Student: How does an antibody hold a surface that mixes acidic side chains with hydrophobic ones? The target is the Phage-Barnase-EndoU-ColicinE5/D-RelE like nuclease 2 domain-containing protein of Candidatus Aenigmatarchaeota archaeon, or possibly one domain of it.

Target: MHLFKDKFGRNIRLTEERLQHIITDHPELLKPTGKIEETLMFPSIVIKSEDDPYVWLYYRPYKVFTRQKSFLLVIVKISNGEGFAITAFFVKNLQKGEVVWKA

Starting antibody Fv: VH: QVQLLQSGAELVRPGASVTLSCKASGYFSAFDVIHWVKQTPVRGLDWIGAFELISSYAASNQKVKGRAILTADKSSSTAYMELRSLTSEDSAVYYCTRSNLVRDDRVWGTGTTVTVSS VL: DVLMTQTPLSLPVSLGGQASISCRSSQSLTLSDGTTFLEWYLQKPGQSPKLLIYKGSNRFSGVPDRFSGSGSGTDFTLKISRVETEDLGVYYCFQSISPDKTFGGGTKLEIK

Here is the predicted structure of the unmutated complex.
Amino acid sequence: MHLFKDKFGRNIRLTEERLQHIITDHPELLKPTGKIEETLMFPSIVIKSEDDPYVWLYYRPYKVFTRQKSFLLVIVKISNGEGFAITAFFVKNLQKGEVVWKA
Amino acid sequence: QVQLLQSGAELVRPGASVTLSCKASGYFSAFDVIHWVKQTPVRGLDWIGAFELISSYAASNQKVKGRAILTADKSSSTAYMELRSLTSEDSAVYYCTRSNLVRDDRVWGTGTTVTVSS
Amino acid sequence: DVLMTQTPLSLPVSLGGQASISCRSSQSLTLSDGTTFLEWYLQKPGQSPKLLIYKGSNRFSGVPDRFSGSGSGTDFTLKISRVETEDLGVYYCFQSISPDKTFGGGTKLEIK
Repeated sequence: MHLFKDKFGRNIRLTEERLQHIITDHPELLKPTGKIEETLMFPSIVIKSEDDPYVWLYYRPYKVFTRQKSFLLVIVKISNGEGFAITAFFVKNLQKGEVVWKA
Repeated sequence: QVQLLQSGAELVRPGASVTLSCKASGYFSAFDVIHWVKQTPVRGLDWIGAFELISSYAASNQKVKGRAILTADKSSSTAYMELRSLTSEDSAVYYCTRSNLVRDDRVWGTGTTVTVSS
Repeated sequence: DVLMTQTPLSLPVSLGGQASISCRSSQSLTLSDGTTFLEWYLQKPGQSPKLLIYKGSNRFSGVPDRFSGSGSGTDFTLKISRVETEDLGVYYCFQSISPDKTFGGGTKLEIK
């Protein structure tokens, strides 16, 4: 179990099962725990998903050698003021939704 | 309650390509993952690959790597698998199945029979 | 590739009897916290497969409690108490711990 704080002071849990999912399905994300922690605490943009208002999307830019993927996206489900990390991967574009934080 | 309706049976020749479709009766979520599973009497079920809508990440197993193209269109709620360079080994029933990154969902399609014959 | 070996290939059973199906993996499917990347499916004749058990032992929504999954590491068992005619079909185990996800070869449950 990994426990992180997000930008808003909430506890965000990352289980070993979710971490294994990220490692298995998104192998391009090297050393994911450190980047996930950094993105949760210091995002550039945070968006509430249009598909589920309890799902929050944390974006942080990273230098990648390709221009196709320039943000780490961390997807979190919020419940009772706490969060559960669902997955993380690199993306080029932001999802549509309500912007709730912007650096 | 949500169903995945798959395209009809295909009869194709060796060397050709086929595109199978998988349409949800409702809408795809950005958090949906569409998997494809092959079934033959001899080998049973074989996982072919998956397409993750939110990332546009597609993976396929080694047996079909380079021949399988997995896509989905959220606006039409339809997923596709194109399988190229068909051989008789590709004759099978192909299922799509949907999981979700946020919810514990699992829905299966109706299956499409592909017959590759000379 | 993670090799998944099911036994038996065919399992005759009396109605109302108990069935036990084994699945063995070539690598551990269980993480250090006990989480297990193993699912069980049933495909009834003429139907699509249906999820029965996920994470090794969790019954999927709508699955009767006479189905139970157990095991850890590399050895897993699906048990069915009081077998009914609706339980007949082919059972598959499935691993998702590796990028190349794999099914077992299947076990056909049939009436004696």

Tutor: Acids need water or polar partners, while hydrophobic patches need close-fitting cover. Every structure and outcome here is a model's prediction, untested by experiment. H: and L: mark the antibody's heavy and light chains, each numbered sequentially; target residues have no prefix.

Student: Does predicted binding rise after L:Lys101→Tyr?

Tutor: No, it falls. In CDR-L3, the lysine forms a salt bridge with Asp25. Tyrosine only grazes Thr24 and Asp25, and the missing positive charge probably explains the loss.

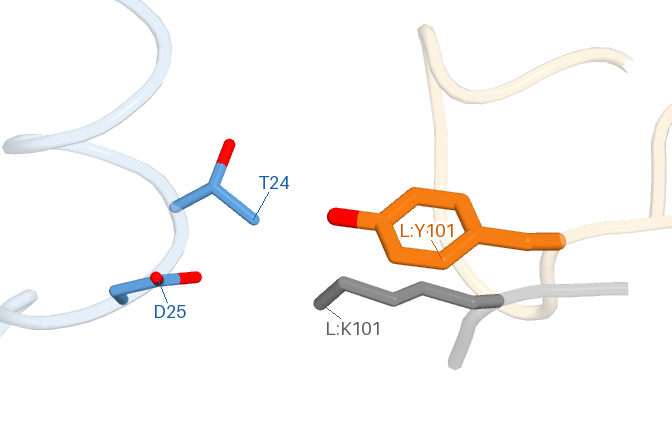
L:Lys101→Tyr beside Thr24 and Asp25, with the old side chain gray, the new one orange and target residues blue. Throughout, dashed lines are the polar contacts of just the one model drawn; the text goes by what most predictions agree on, which may be fewer bonds.

Student: Do L:Phe37→Tyr, L:Lys55→Asn and L:Ile97→Asn together leave predicted binding unchanged?

Tutor: No, it drops sharply. Originally, L:Phe37 in CDR-L1 rests against Glu17 and Gln20, the L:Ile97 backbone hydrogen-bonds to Thr24, and L:Lys55 in CDR-L2 has no lasting contact. This candidate has no reliable docked structure, so the cause is unclear.

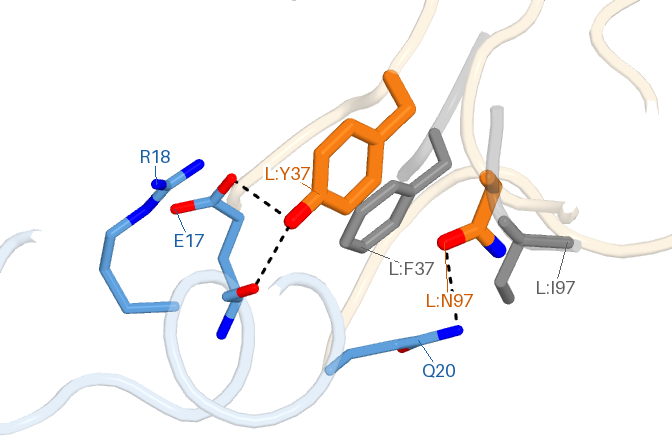
L:Phe37→Tyr and L:Ile97→Asn, with Glu17, Arg18 and Gln20.

Student: How should H:Phe31→Leu with L:Thr35→Ser and L:Pro99→Gly rank against the best design so far?

Tutor: About level in predicted binding. H:Phe31 in CDR-H1 covers Ser49, Asp51, Val55 and Ile75; leucine only brushes the last three. Serine keeps threonine's contact with Glu17, while glycine loosens proline's contact with Thr24. The thinner packing seems tolerated in this combination, but the starting design stays.

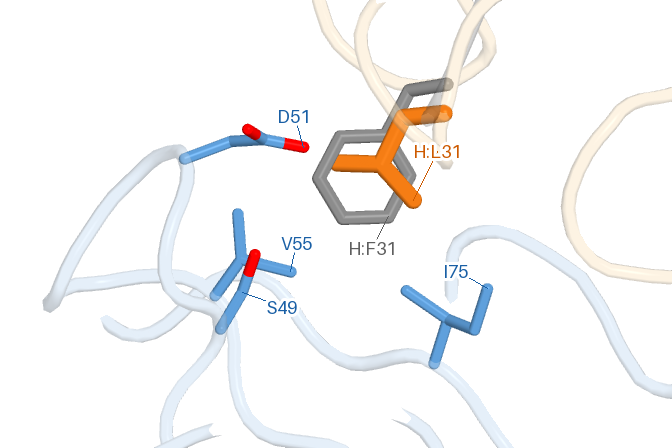
H:Phe31→Leu, with Ser49, Asp51, Val55 and Ile75.

Student: Do H:Ala30→Met, L:Phe37→Trp and L:Ile97→Gln weaken or strengthen the modelled grip?

Tutor: They weaken it greatly. The original residues hold Asp51, Glu17, Gln20 and Thr24, but no dependable pose emerges with their replacements. Extra bulk might crowd the interface, though no single edit can be blamed.

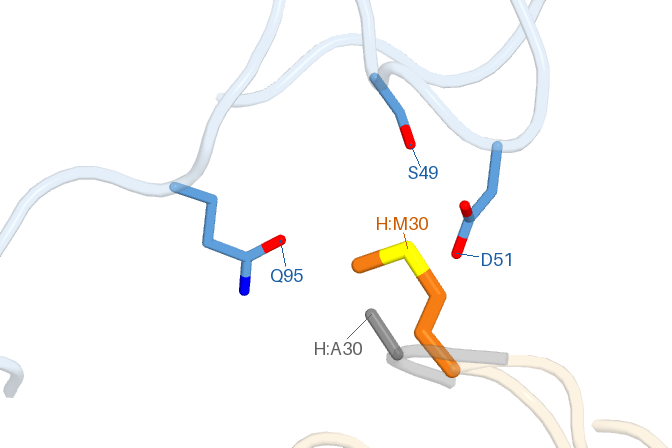
H:Ala30→Met, with Ser49, Asp51 and Gln95.

Student: Is the H:Phe31→Ser candidate expected to bind less well than the best design so far?

Tutor: Yes, less well. Serine keeps no steady hold on the patch around Val55 and Ile75. H:Val102 also leaves Val55, and H:Tyr57 leaves Asp25. A small polar group is probably poor cover for this partly hydrophobic surface.

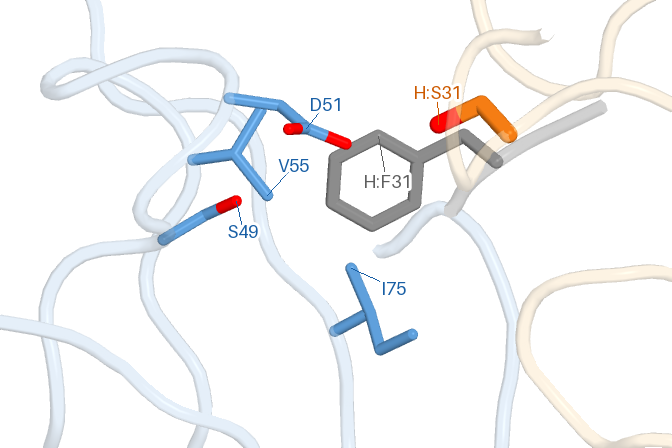
H:Phe31→Ser, with Ser49, Asp51, Val55 and Ile75.

Student: Does computed binding rise after L:Lys101→Ala?

Tutor: No, it falls steeply, and the antibody cannot be placed with confidence. Alanine cannot replace the salt bridge to Asp25. Together with the tyrosine result, this suggests that the starting design relies on that charge.

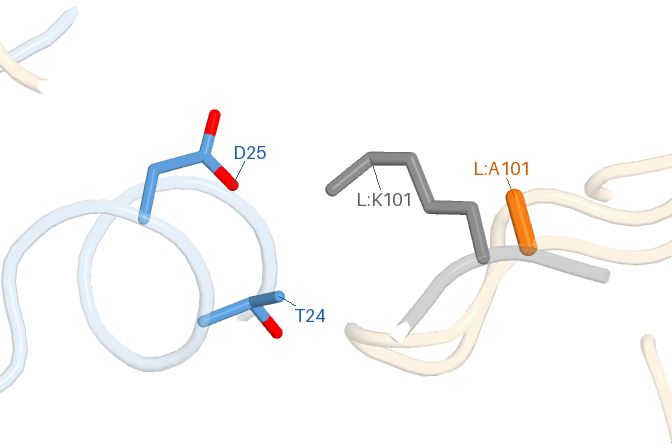
L:Lys101→Ala, with Thr24 and Asp25.

Student: Does L:Asp33→His leave predicted binding unchanged?

Tutor: Yes, essentially. Both side chains lie against Glu16 from CDR-L1, and H:Ser29 gains a hydrogen bond to Asp51. Removing an acid beside another acid sounds helpful, but water may already screen them. The edit is not kept.

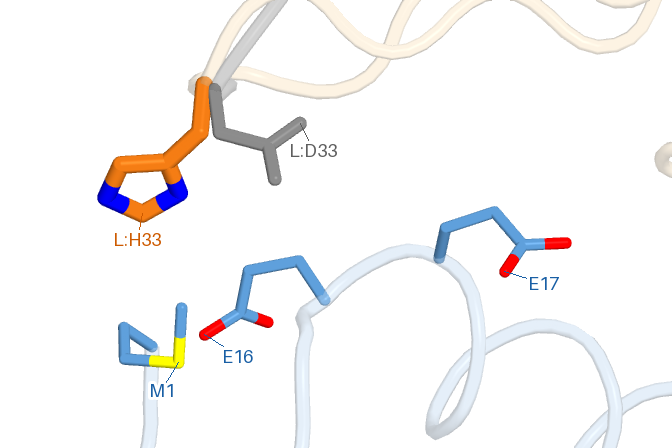
L:Asp33→His, with Met1, Glu16 and Glu17.

Student: Where does a candidate with H:Tyr57→Asn, H:Ser99→Thr and L:Pro99→Ala rank?

Tutor: Above the best design so far in predicted binding, so all three edits carry forward. In CDR-H2, tyrosine merely leans on Asp25, whereas asparagine hydrogen-bonds to its backbone and packs against His26. Position H:99 in CDR-H3 has no steady contact either way, and alanine touches Thr24 more lightly than proline. The amide's hydrogen bond is a plausible contributor, but its effect is not isolated.

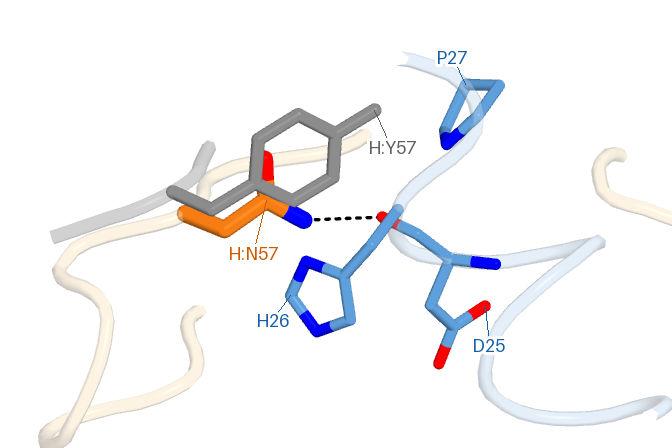
H:Tyr57→Asn, with Asp25, His26 and Pro27.

Student: Do H:Glu52→Tyr, H:Leu101→Tyr and L:Phe37→Tyr strengthen or weaken the predicted hold?

Tutor: They weaken it. H:Tyr52 removes a negative charge near Asp25 but trades a hydrogen bond to His26 for packing. Where leucine made glancing contact, H:Tyr101 presses against His21, Ile86, Thr87 and Phe89 and hydrogen-bonds to His26. L:Tyr37 adds hydrogen bonds to Glu17 and the His21 backbone.

However, Asp51 loses its hydrogen bond with the H:Ala30 backbone and its salt bridge with framework residue H:Lys74, and H:Ile54 leaves Ile75. These losses may outweigh the local gains.

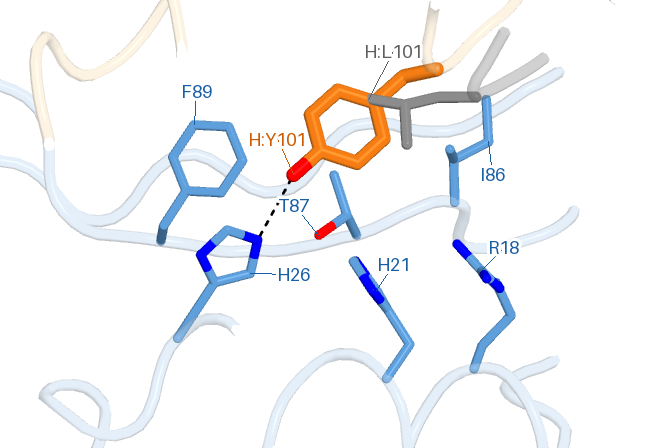
H:Leu101→Tyr, with Arg18, His21, His26, Ile86, Thr87 and Phe89.

Student: Is L:Phe37→Leu predicted to bind less well than the best design so far?

Tutor: No, better, and the edit is kept. Leucine retains Glu17 but gives up Gln20. L:Ile97 loses its packing on Gln20 and its hydrogen bond to Thr24, and even the L:Lys101 salt bridge to Asp25 disappears. These losses do not explain the gain; perhaps a smaller side chain sits more comfortably against this helix.

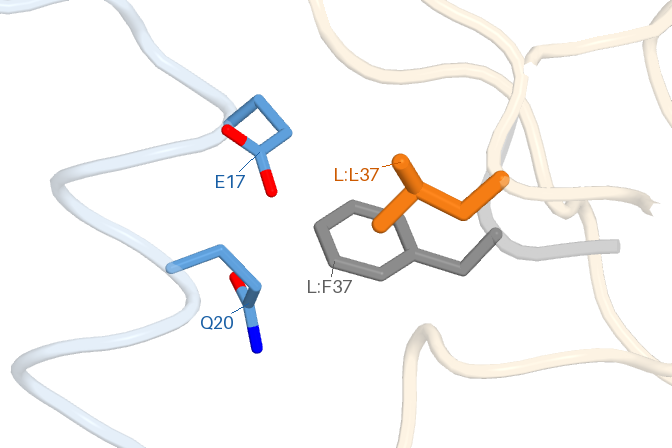
L:Phe37→Leu, with Glu17 and Gln20.

Student: Does modelled binding rise after H:Phe31→Ile?

Tutor: No, it falls a long way. Isoleucine abandons the ring's patch and just skims Ile86. H:Val102 loses Val55 and L:Thr35 loses Glu17, although H:Leu101 gains packing on Ile86. Since leucine was tolerated in an earlier combination, shape may matter as well as hydrophobicity: isoleucine branches closer to the backbone.

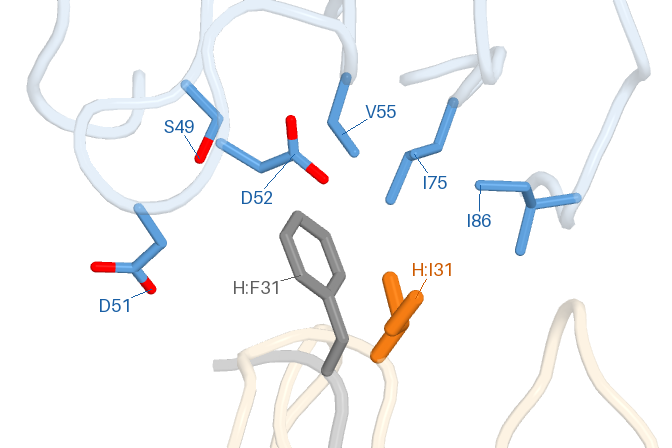
H:Phe31→Ile, with Ser49, Asp51, Asp52, Val55, Ile75 and Ile86.

Student: Does L:Leu31→Asn leave expected binding unchanged?

Tutor: No, it goes down. This CDR-L1 leucine lies across Glu16, Glu17 and Gln20, while asparagine hardly reaches Thr15 and Glu17. L:Asp33 loses Glu16 and H:Glu52 loses its bond to His26, though H:Asn57 gains one to Asp25. Glutamate and glutamine have nonpolar stems, which leucine probably covers better.

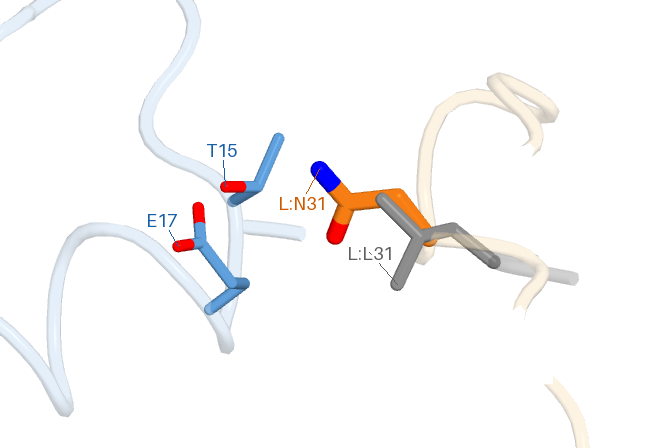
L:Leu31→Asn, with Thr15 and Glu17, the old binder overlaid on the new pose.

Student: How should H:Ser55→Leu rank against the best design so far?

Tutor: Far below it in predicted binding. Both residues pack against Phe89 from CDR-H2, but with leucine, nearby H:Glu52 loses its hydrogen bond to His26. The restored links from L:Ile97 to Thr24 and L:Lys101 to Asp25 do not compensate. There may be room only for a small side chain here.

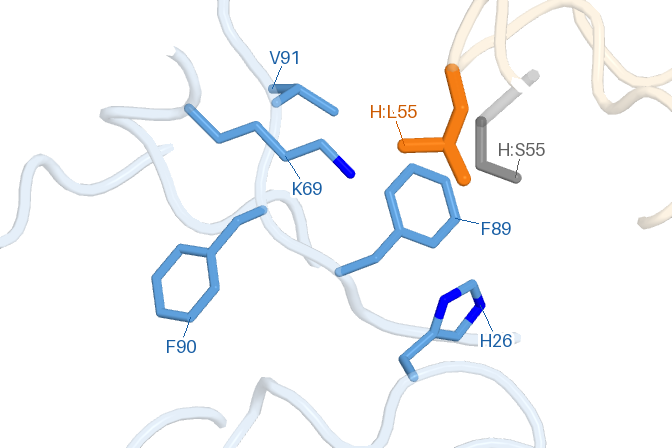
H:Ser55→Leu, with His26, Lys69, Phe89, Phe90 and Val91.

Student: Do H:Ala30→Ser, H:Arg106→Val and L:Lys101→Arg tighten or loosen the computed grip?

Tutor: Neither, it is essentially unchanged, and the edits are set aside. Serine keeps the backbone bond to Asp51 and adds one through its hydroxyl. Arginine forms the Asp25 salt bridge that lysine no longer makes, and position H:106 stays out of steady contact. The new polar bonds may only repay the cost of shedding water.

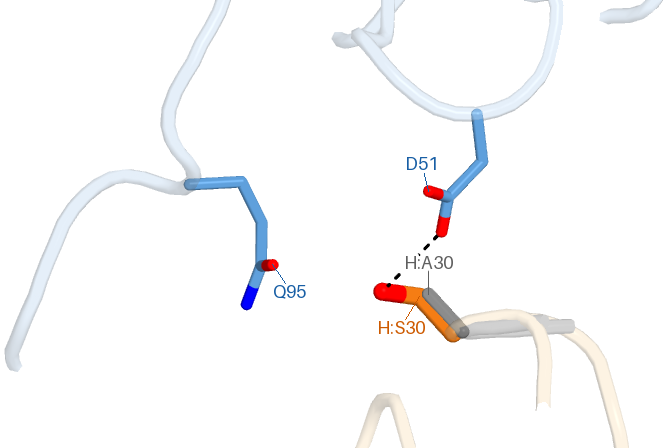
H:Ala30→Ser, with Asp51 and Gln95.

Student: Is H:Asn57→Glu expected to bind less well than the best design so far?

Tutor: No, about as well, so asparagine stays. Glutamate gives up the bond to the Asp25 backbone, hydrogen-bonds to His26 and forms a salt bridge with Lys69. It also approaches Glu28, so attraction and repulsion may cancel.

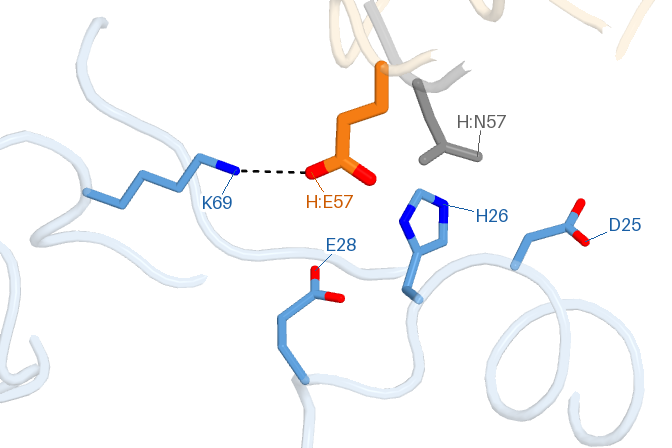
H:Asn57→Glu, with Asp25, His26, Glu28 and Lys69.

Student: Which design is best overall?

Tutor: The one carrying H:Tyr57→Asn, H:Ser99→Thr, L:Pro99→Ala and L:Phe37→Leu. It is predicted to bind far better than the start, with a confidently modelled interface.

Final design: VH: QVQLLQSGAELVRPGASVTLSCKASGYFSAFDVIHWVKQTPVRGLDWIGAFELISSNAASNQKVKGRAILTADKSSSTAYMELRSLTSEDSAVYYCTRTNLVRDDRVWGTGTTVTVSS VL: DVLMTQTPLSLPVSLGGQASISCRSSQSLTLSDGTTLLEWYLQKPGQSPKLLIYKGSNRFSGVPDRFSGSGSGTDFTLKISRVETEDLGVYYCFQSISADKTFGGGTKLEIK

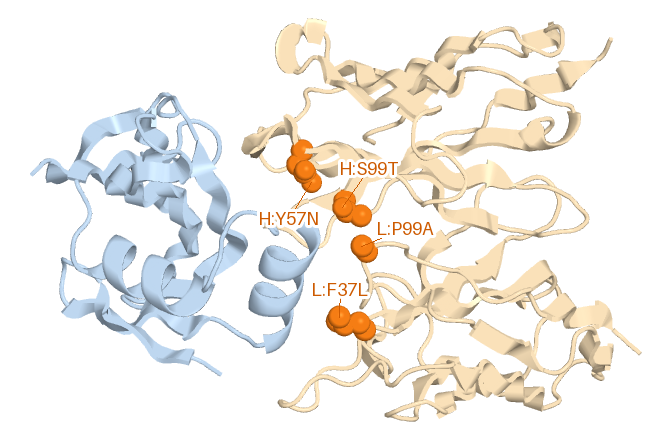
The whole final complex, with the target pale blue, the binder pale orange and side chains that differ from the start as orange spheres.

Student: What does this target want from a binder?

Tutor: The predictions favor phenylalanine at H:31 over Val55 and Ile75, with H:Ile54 and H:Val102 extending the hydrophobic cover and a small serine at H:55 against Phe89. On the acidic helix, they favor leucine at L:31 and L:37.

Polar partners complete the modelled interface: the H:Ala30 backbone and H:Lys74 for Asp51, H:Glu52 for His26, the L:Ile97 backbone for Gln20, and asparagine or glutamate at H:57. A positive residue at L:101 is the safer choice, although the final design lacks its salt bridge.

They argue against serine or isoleucine at H:31, asparagine at L:31, leucine at H:55 and, less certainly, larger rings at L:37. They also argue against adding contacts at the expense of those around Asp51 and His26.